# Fitting a nanobody to the strands of FlhE

The surface this binder covers on FlhE, a flagellar protein from Enterobacteriaceae, is made mostly of β-strands. It offers exposed backbone and polar side chains for hydrogen bonding, interspersed with aromatic and aliphatic patches. The binder is a nanobody of 114 residues. Every structure and binding effect described here is computed, not measured.

Target sequence: MKRKSILLALSGLMFISSSAFATGGTSVGSMLAPSISVKNQWYNKAFPVTAGTPSTGKVGMVYYTWTYSYYPAGMQVYLCYNSGNTCMDVSNARSGNVDFTPYNIAPNQPISLYARVNGTGKMLTANGQSSQVIVNYTFNQ

Starting nanobody: QVQLVESGGGLVQAGGSLRLSCAASGSISSNNFMGWYRQAPGKQRELVAAILSDRFIVYADSVKGRFTLSRDNAKNTVYLQMNSLKPEDTAVYYCNVASTPSYWGQGTQVTVSS

Predicted structure:
């Protein structure tokens, strides 16, 4: 007569629902664009970053406007990260969008407007006016 | 000084519609984005829709085709028509004017029940 011991190993069936969701977020920045008074000189200014924007994640699409009192021939405008080392040329459209996704920029980093007027001689000052960025980003958690 | 007053939030069943309004008091430049952002509990605030002009309207991918942003420049008012609402649209919706300084409304709750 053989007794069979039944070992009920109920190692818990844990439903582990750990999913990493990409969460969308937005930082909005507004400023007066940097005024331009001397040709062939770069002027730059950083947009403010929305308080509470995370240090982790990635910047994606950036929507922008930039505005001056007038638009001299030879005007160049860029939106840049990394102190001017990662730039998108926005000279040909005073409003639009640019995609920073490939550059892996942390969302809390400020985007800056860089502007120059090519040429020689004196110019009338182009006064910076209200300019904006809408920075979309994703982050996990 | 600009104040933004939102209206039109509320409780709606999934598949329903709501229309949000945001009226701005004071002078708003036509070269400033105006629009809507939302924040669900435990999430970051995200863009829903922003308008610079009738020909420059930005939508979040999650709302494109369901939401329509429009503006009445004479009234300094933007309208968000929200159709085919889903439970994931549940959030506080904030009106924004992206000026210097930026202005935000107090928020209006939108709750979409299944």
């Amino acid at each position: 007569m053989k007794r069979k011991s039944i070992l009920l190993a109920l190692s818990g069936l844990m439903f582990i629902s750990s999913s990493a969701f990409a969460t969308g977020g937005t930082s909005v920045g507004s400023m007066l664009a940097p005024s331009i008074s001397v040709k062939n000189q770069w002027y730059n200014k950083a947009f403010p970053v929305t308080a509470g924007t995370p240090s982790t994640g990635k910047v994606g699409m950036v929507y922008y406007t930039w505005t001056y009192s007038y638009y001299p021939a030879g005007m160049q405008v860029y939106l840049c990260y990394n102190s001017g080392n990662t730039c998108m040329d926005v000279s040909n459209a005073r409003s639009g969008n640019v995609d920073f996704t490939p550059y892996n920029i942390a969302p809390n980093q400020p985007i800056s407007l860089y502007a120059r007027v090519n040429g020689t001689g004196k110019m009338l000052t182009a006064n910076g006016q209200s300019s904006q960025v809408i920075v979309n980003y994703t982050f996990n958690q | 000084q600009v104040q933004l007053v939102e209206s039109g939030g509320g409780l709606v069943q999934a598949g329903g519609s709501l229309r949000l309004s945001c009226a701005a008091s004071g002078s708003i430049s036509s070269n400033n984005f105006m629009g809507w952002y939302r924040q669900a509990p435990g999430k970051q605030r995200e863009l829903v829709a922003a308008i610079l002009s009738d020909r420059f309207i930005v939508y979040a991918d999650s709302v494109k085709g369901r939401f329509t942003l429009s503006r009445d420049n004479a009234k300094n008012t933007v309208y968000l028509q929200m159709n085919s609402l889903k439970p994931e649209d549940t959030a506080v919706y904030y009106c924004n004017v992206a000026s210097t300084p930026s202005y935000w409304g107090q928020g209006t709750q939108v709750t979409v029940s299944s």

Numbering runs sequentially along each chain rather than following an antibody scheme. Each candidate is made from the incumbent, the best design so far, and compared with it. Mutations are always in the binder.

## 1. N96Y

Q: N96, in CDR3, only grazes the target's V28. Is the N96Y variant predicted to lose affinity?

A: Yes, predicted affinity falls, and no reliable pose emerges. A tyrosine ring may need more room than this spot offers. The starting design remains the incumbent.

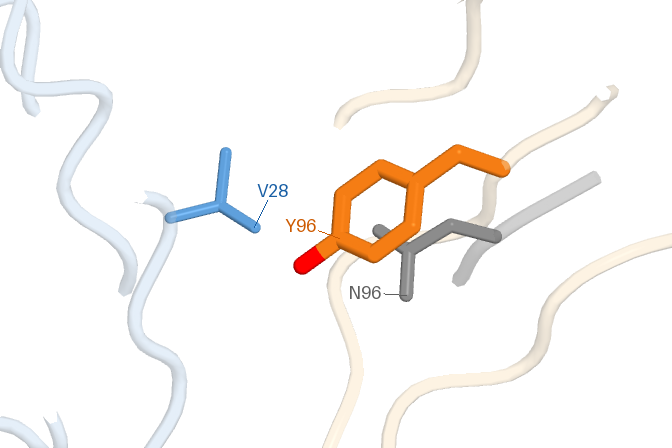
N96Y beside the target's V28, with the old side chain in gray, the new one in orange and target residues in blue. Each close-up shows one of several predicted models, with close polar atoms joined by dashes; the text goes by what most predictions agree on, which may be fewer bonds.

## 2. V58Y

Q: V58, in CDR2, rests against the target's Y63. What does V58Y do to predicted affinity?

A: It lowers it, so valine stays. The candidate has no convincing placement, perhaps because the larger ring crowds a contact that valine fits compactly.

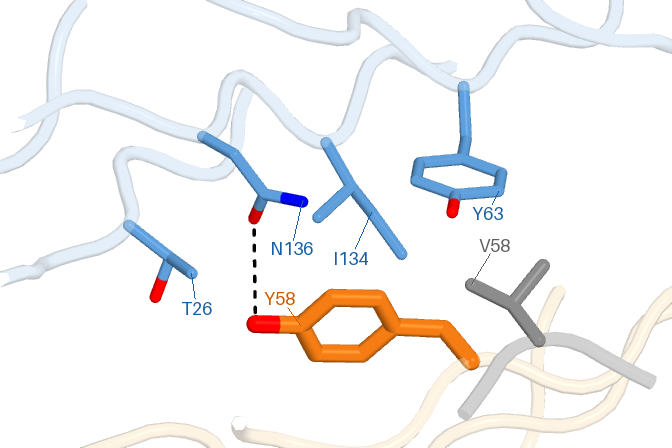
V58Y with the target's T26, Y63, I134 and N136.

## 3. F33Y and S99G

Q: F33, in CDR1, lies against the target's T65, Q132 and I134, and its backbone hydrogen-bonds to Q132. The backbone of S99, in CDR3, bonds to the target's S30. Is predicted binding enhanced by F33Y with S99G?

A: No, it is diminished, and neither mutation is kept. The pose is uncertain. The added hydroxyl could crowd the interface, or glycine could loosen CDR3; this pairing cannot tell us which.

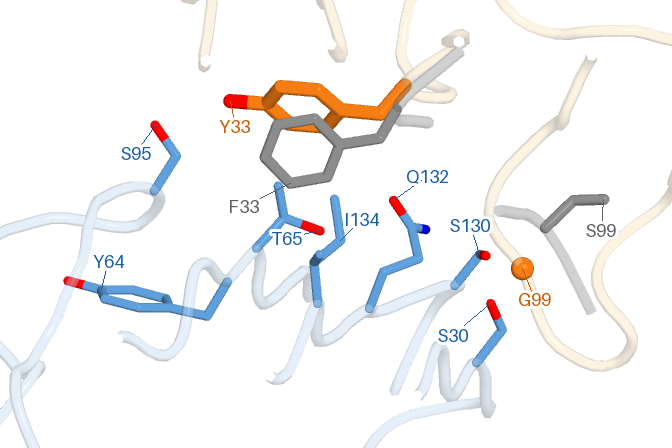
F33Y and S99G overlaid on the incumbent's pose, near the target's S30, T65, Q132 and I134.

## 4. N31I and S102N

Q: N31, in CDR1, hydrogen-bonds to the target's T67, while S102, in CDR3, brushes the target's V28. Would N31I with S102N be a stronger or a weaker predicted binder?

A: Neither; it seems equivalent, and the incumbent stands. The nanobody adopts a different pose, in which I31 finds no lasting partner and N102 bonds to the backbone of the target's T26. Loss and gain may cancel, though the changed pose makes that hard to judge.

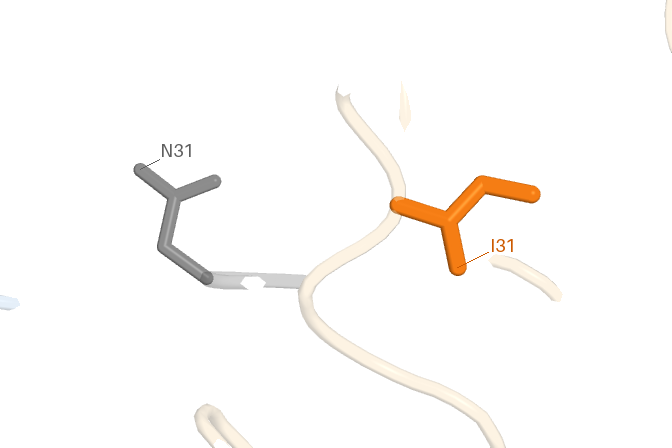
N31I, with the old binder overlaid on the new pose and no target residue near enough to draw.

## 5. N32D and F56Y

Q: N32, in CDR1, hydrogen-bonds to the target's S130 and Q132. F56, in CDR2, covers the target's S95 and G96. Does N32D with F56Y lose affinity in the model?

A: Yes, modelled affinity is lost, and the pair is dropped. No dependable pose appears. Aspartate adds a charge and gives up asparagine's hydrogen-bond donor, a plausible cost, but the mutations are not tested apart.

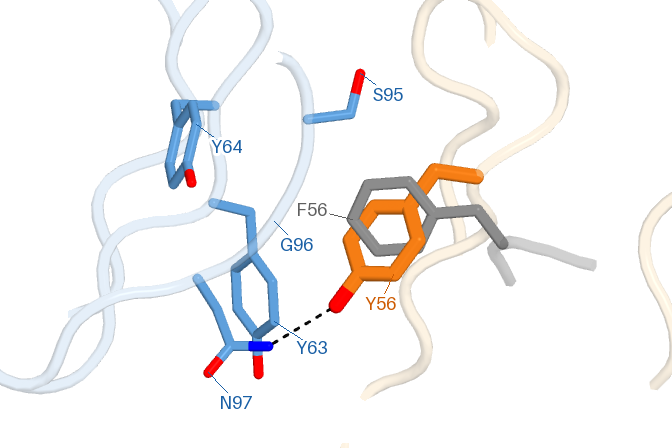
F56Y with the target's Y63, Y64, S95, G96 and N97.

## 6. F33S

Q: The ring of F33 spans the target's T65, Q132 and I134. What does F33S do to computed affinity?

A: It raises it greatly, and this candidate becomes the incumbent. S33 sits against Q132 and hydrogen-bonds to it, and the pose shifts. The binder's Q44 gains a hydrogen bond to the target's Y137, while the binder's T100 stops packing against M31 and bonds to the backbone of S30.

Since the mutation comes alone, it earns the credit. The ring probably held the nanobody in a less favorable position: a side chain can touch several residues and still be in the way.

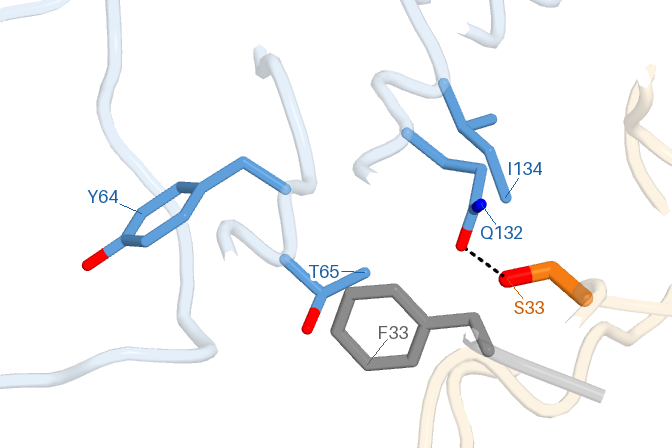
F33S with the target's Y64, T65, Q132 and I134.

## 7. N31S and S33I

Q: N31 now only skims the target's Q132, to which S33 is hydrogen-bonded. Is predicted binding enhanced by N31S with S33I?

A: No, it is sharply diminished, and both are discarded. The model cannot place the candidate with confidence. Isoleucine removes the hydroxyl and restores bulk at position 33, making it the likelier culprit, although N31S may contribute.

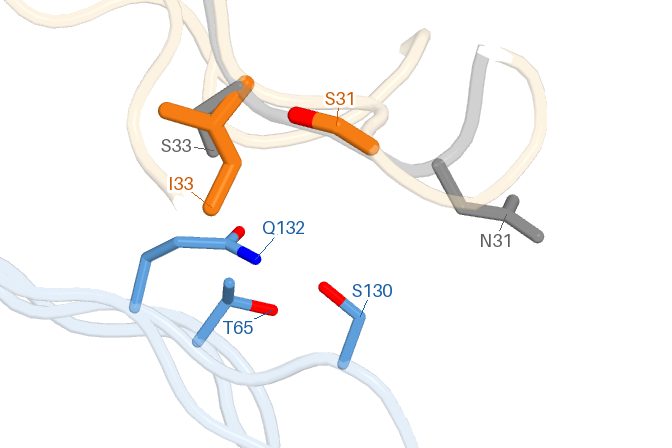
S33I and N31S overlaid on the incumbent's pose, near the target's T65, S130 and Q132.

## 8. L52K and S53A

Q: In CDR2, L52 nestles among the target's Y63, Y64, T65 and I134, while S53 lightly touches T65 and S95. Would L52K with S53A be a stronger or a weaker predicted binder?

A: Much weaker, it seems, so the incumbent holds. The nanobody lands elsewhere: K52 lies against the target's Y78 and C87 and bonds to the backbone of G84, while A53 meets W42 and bonds through its backbone to Y78. Leucine's largely hydrophobic seat probably suits a charge poorly. New contacts on another surface need not repay the loss of the original ones.

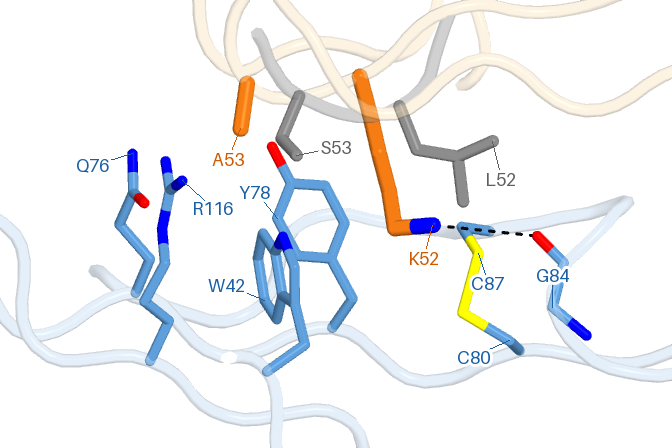
L52K and S53A, with the old binder overlaid on the new pose, near the target's W42, Y78, G84 and C87.

## 9. N32H and L52D

Q: N32 now makes only glancing contact with the target's S130 and Q132, and L52 fills its seat by Y63 and I134. Is N32H with L52D predicted to lose affinity?

A: Yes, the predicted loss is large, and neither is retained. No trustworthy pose is found. Both charges have now fared badly at position 52, which suggests a need for a nonpolar side chain, though each came with a second mutation.

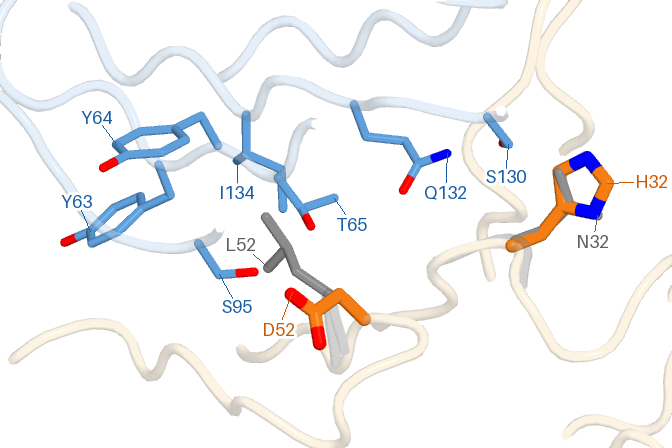
L52D and N32H overlaid on the incumbent's pose, near the target's Y63, Y64, T65, S130, Q132 and I134.

## 10. S99Q and S102V

Q: In CDR3, S99 and S102 just reach the target's S30 and V28, respectively. What do S99Q and S102V do to predicted affinity?

A: They raise it, and both enter the incumbent. V102 packs against V28, the backbone of Q99 hydrogen-bonds to S30, and the binder's A98 gains a backbone bond to the target's Q132. Valine is a natural hydrophobic partner for valine and also favors an extended backbone, so it may help settle CDR3 along the strand. Neither mutation can claim the gain alone.

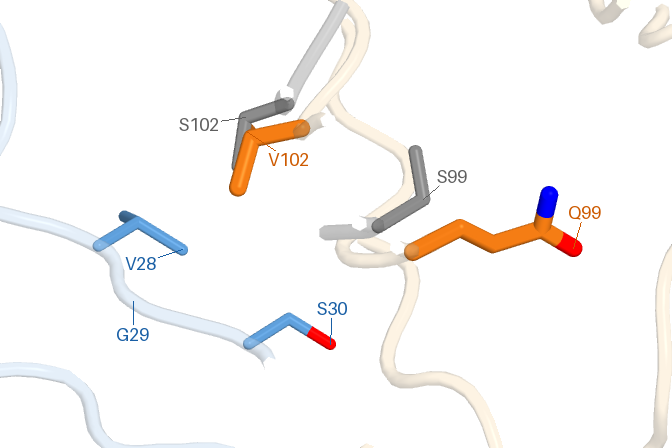
S102V and S99Q with the target's V28, G29 and S30.

## 11. F56Y and P101N

Q: F56 still covers the target's S95 and G96, whereas P101, in CDR3, has no persistent target contact. Is predicted binding enhanced by F56Y with P101N?

A: Yes, enhanced, and the pair is carried forward. Y56 keeps the ring's packing and adds a hydrogen bond to the target's N97. The backbone of N101 bonds to S30. Nearby, the binder's Q99 and T100 gain backbone bonds to Q132 and S30, respectively, and T100 packs against the target's L32.

Proline lacks a backbone NH and restricts the chain, so replacing it may let CDR3 align better. Either mutation could help. F56Y also appeared in candidate 5, which casts suspicion on N32D there, although the background differed.

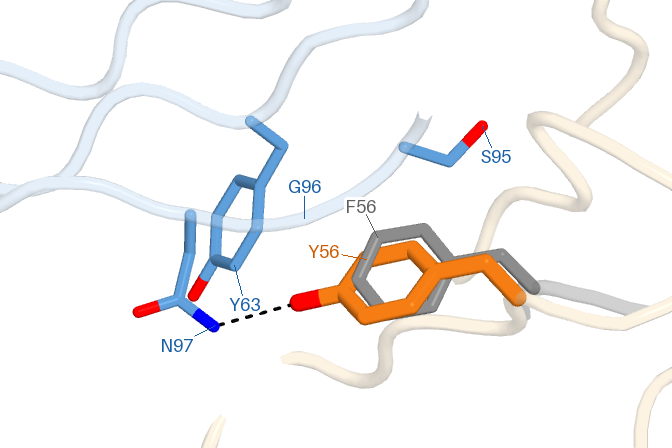
F56Y with the target's Y63, S95, G96 and N97.

## 12. V58G and A98P

Q: V58 leans on the target's Y63, and the backbone of A98 hydrogen-bonds to the target's Q132. Would V58G with A98P be a stronger or a weaker predicted binder?

A: Far weaker, it seems, and both are rejected. The pose is unresolved. Glycine removes the side chain that meets Y63, while proline could disrupt backbone bonding in CDR3. Either might be enough.

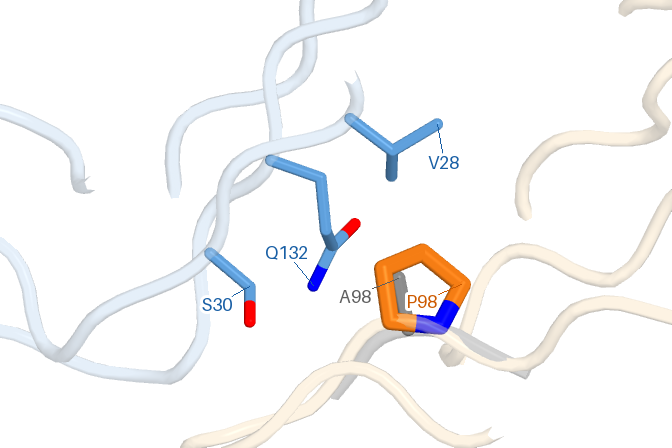
A98P overlaid on the incumbent's pose, near the target's V28, S30 and Q132.

## 13. T100K

Q: T100 touches the target's L32, bonds through its backbone to S30 and S130, and also reaches S130 with its hydroxyl. Does T100K lose affinity in the model?

A: No, modelled affinity is preserved, and with nothing gained, threonine stays. K100 retains the L32 packing and the backbone bond to S130. Threonine's hydroxyl therefore looks dispensable, and lysine's charge may simply point into solvent.

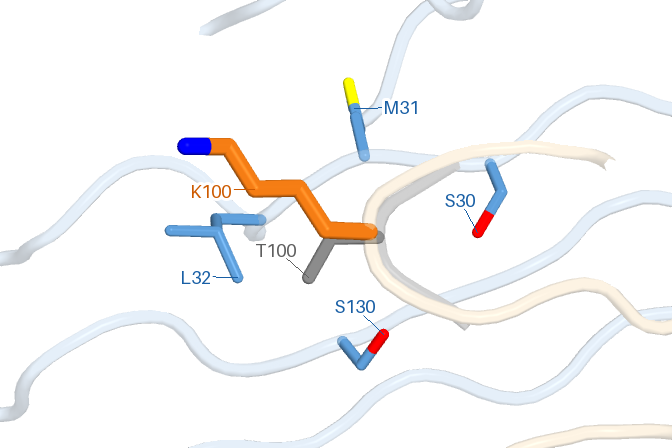
T100K with the target's S30, M31, L32 and S130.

## 14. S33L and V58L

Q: S33 hydrogen-bonds to the target's Q132, and V58 contacts the target's Y63. What do S33L and V58L do to computed affinity?

A: They lower it, leaving the incumbent unchanged. L33 touches Q132 and I134 but loses the hydrogen bond, and L58 still meets Y63. Elsewhere, the binder's L47 loses Y63 and I134, and its L52 loses I134. One or both larger side chains probably prop the surfaces apart, costing their neighbors' packing.

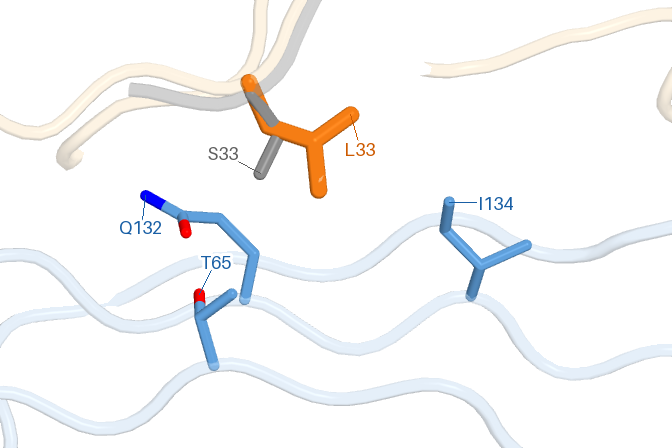
S33L with the target's T65, Q132 and I134.

## 15. Q99S and T100G

Q: The backbone of Q99 bonds to the target's S30 and Q132, while T100 engages S30, L32 and S130. Is predicted binding enhanced by Q99S with T100G?

A: No, it is essentially unaltered, and the pair is not adopted. S99 only brushes S30 and S130, but G100 keeps backbone bonds to both. This stretch seems to depend more on its main chain than on its side chains.

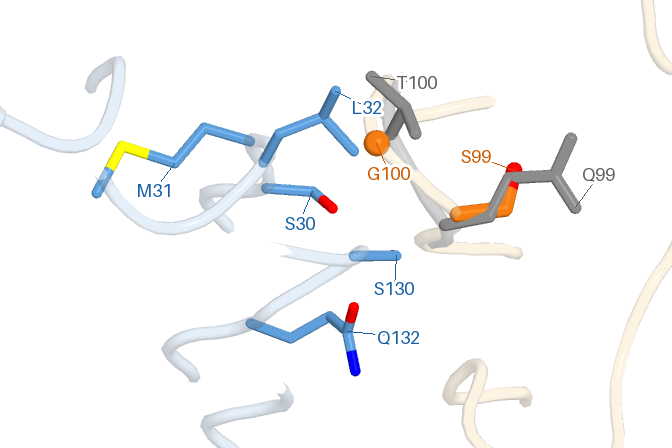
T100G and Q99S with the target's S30, M31, L32, S130 and Q132.

## 16. S29H and S53G

Q: S29, in CDR1, grazes the target's S130, and S53 grazes the target's S95. Would S29H with S53G be a stronger or a weaker predicted binder?

A: Neither; it seems equivalent, so both serines remain. H29 is just as marginal at S130, and G53 only skims the target's T65. These positions probably contribute little, which further implicates L52K in candidate 8.

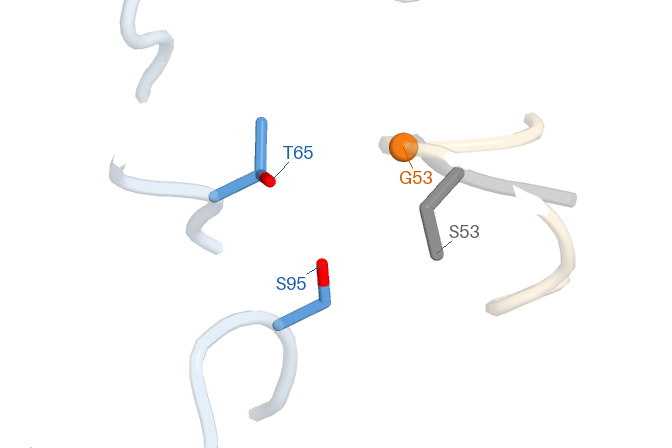
S53G with the target's T65 and S95.

## 17. S33R and V58G

Q: S33 sits against the target's Q132, and V58 against the target's Y63. Is S33R with V58G predicted to lose affinity?

A: Yes, predicted affinity drops steeply, and neither is kept. No credible pose forms. Arginine can donate hydrogen bonds but is probably too long for serine's place. V58G also featured in the large loss of candidate 12, so the blame cannot be assigned.

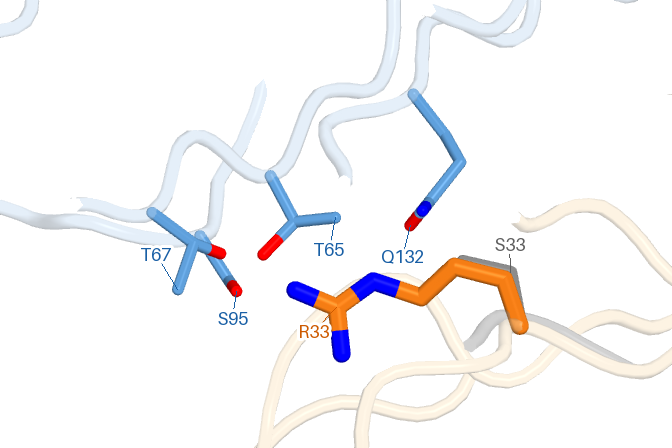
S33R overlaid on the incumbent's pose, near the target's T65, T67, S95 and Q132.

## 18. S33F and Q99S

Q: S33 hydrogen-bonds to the target's Q132, and the backbone of Q99 to S30 and Q132. What do S33F and Q99S, both reversions to the starting residues, do to predicted affinity?

A: They lower it, and the incumbent stays. F33 spreads over the target's Y64, T65, Q132 and I134, and S99 keeps the backbone bonds. The binder's N31 trades its bond to Q129 for bonds to T67 and the backbone of S130, and T100 pairs backbones with the target's M31. The binder's L47, however, again loses Y63 and I134.

Q99S was tolerated in candidate 15, so the ring is the likelier cause. Its contacts apparently come at the expense of close framework packing.

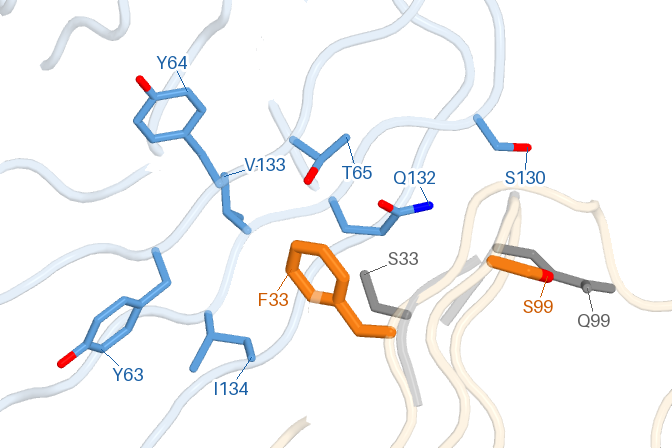
Q99S and S33F with the target's Y63, Y64, T65, S130, Q132 and I134.

## The best design

Candidate 11 is the best overall, carrying F33S, F56Y, S99Q, P101N and S102V. It has a confidently modelled interface and is predicted to bind far better than the starting nanobody.

Final sequence: QVQLVESGGGLVQAGGSLRLSCAASGSISSNNSMGWYRQAPGKQRELVAAILSDRYIVYADSVKGRFTLSRDNAKNTVYLQMNSLKPEDTAVYYCNVAQTNVYWGQGTQVTVSS

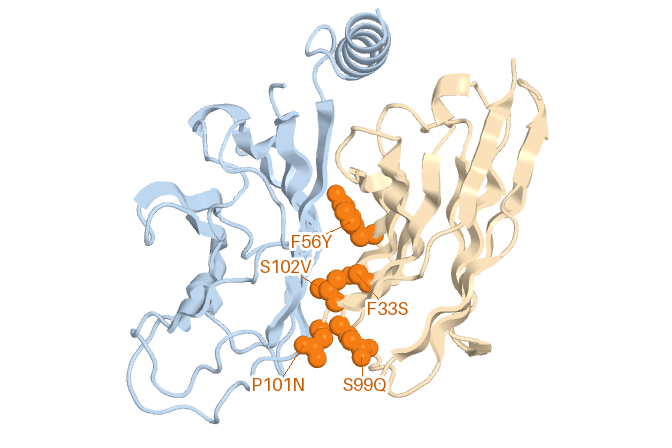
The final complex, with the target in pale blue, the binder in pale orange and the side chains that differ from the start as orange spheres.

## What FlhE wants from a binder

Above all, the predictions favor a small polar residue at binder position 33. Serine bonds to the target's Q132 and seems to let neighboring residues settle close. Every candidate with something larger there fares worse than its counterpart with serine, although only the change from phenylalanine is tested alone.

They also favor hydrophobic packing around the target's Y63 and I134, supplied by the binder's L47, L52 and V58. Tyrosine suits position 56, covering the target's S95 and G96 while reaching N97. Framework residues extend the modelled interface, with the binder's Y37 and W104 against the target's V28, R45 pairing backbones with T26, and Q44 at Y137 and F139. These framework positions are never varied, so their preferences are unknown.

In CDR3, the favored arrangement leaves the backbone of residues 98 to 101 free to bond with the target's S30, S130 and Q132, and places valine at 102 against V28. Side chains at 99 and 100 appear forgiving, as do those at 29 and 53.

The predictions argue against tyrosine at 58 or 96. On the less certain evidence of paired mutations, they also discourage a charge at 52, aspartate at 32, glycine at 58 and proline at 98 or 101.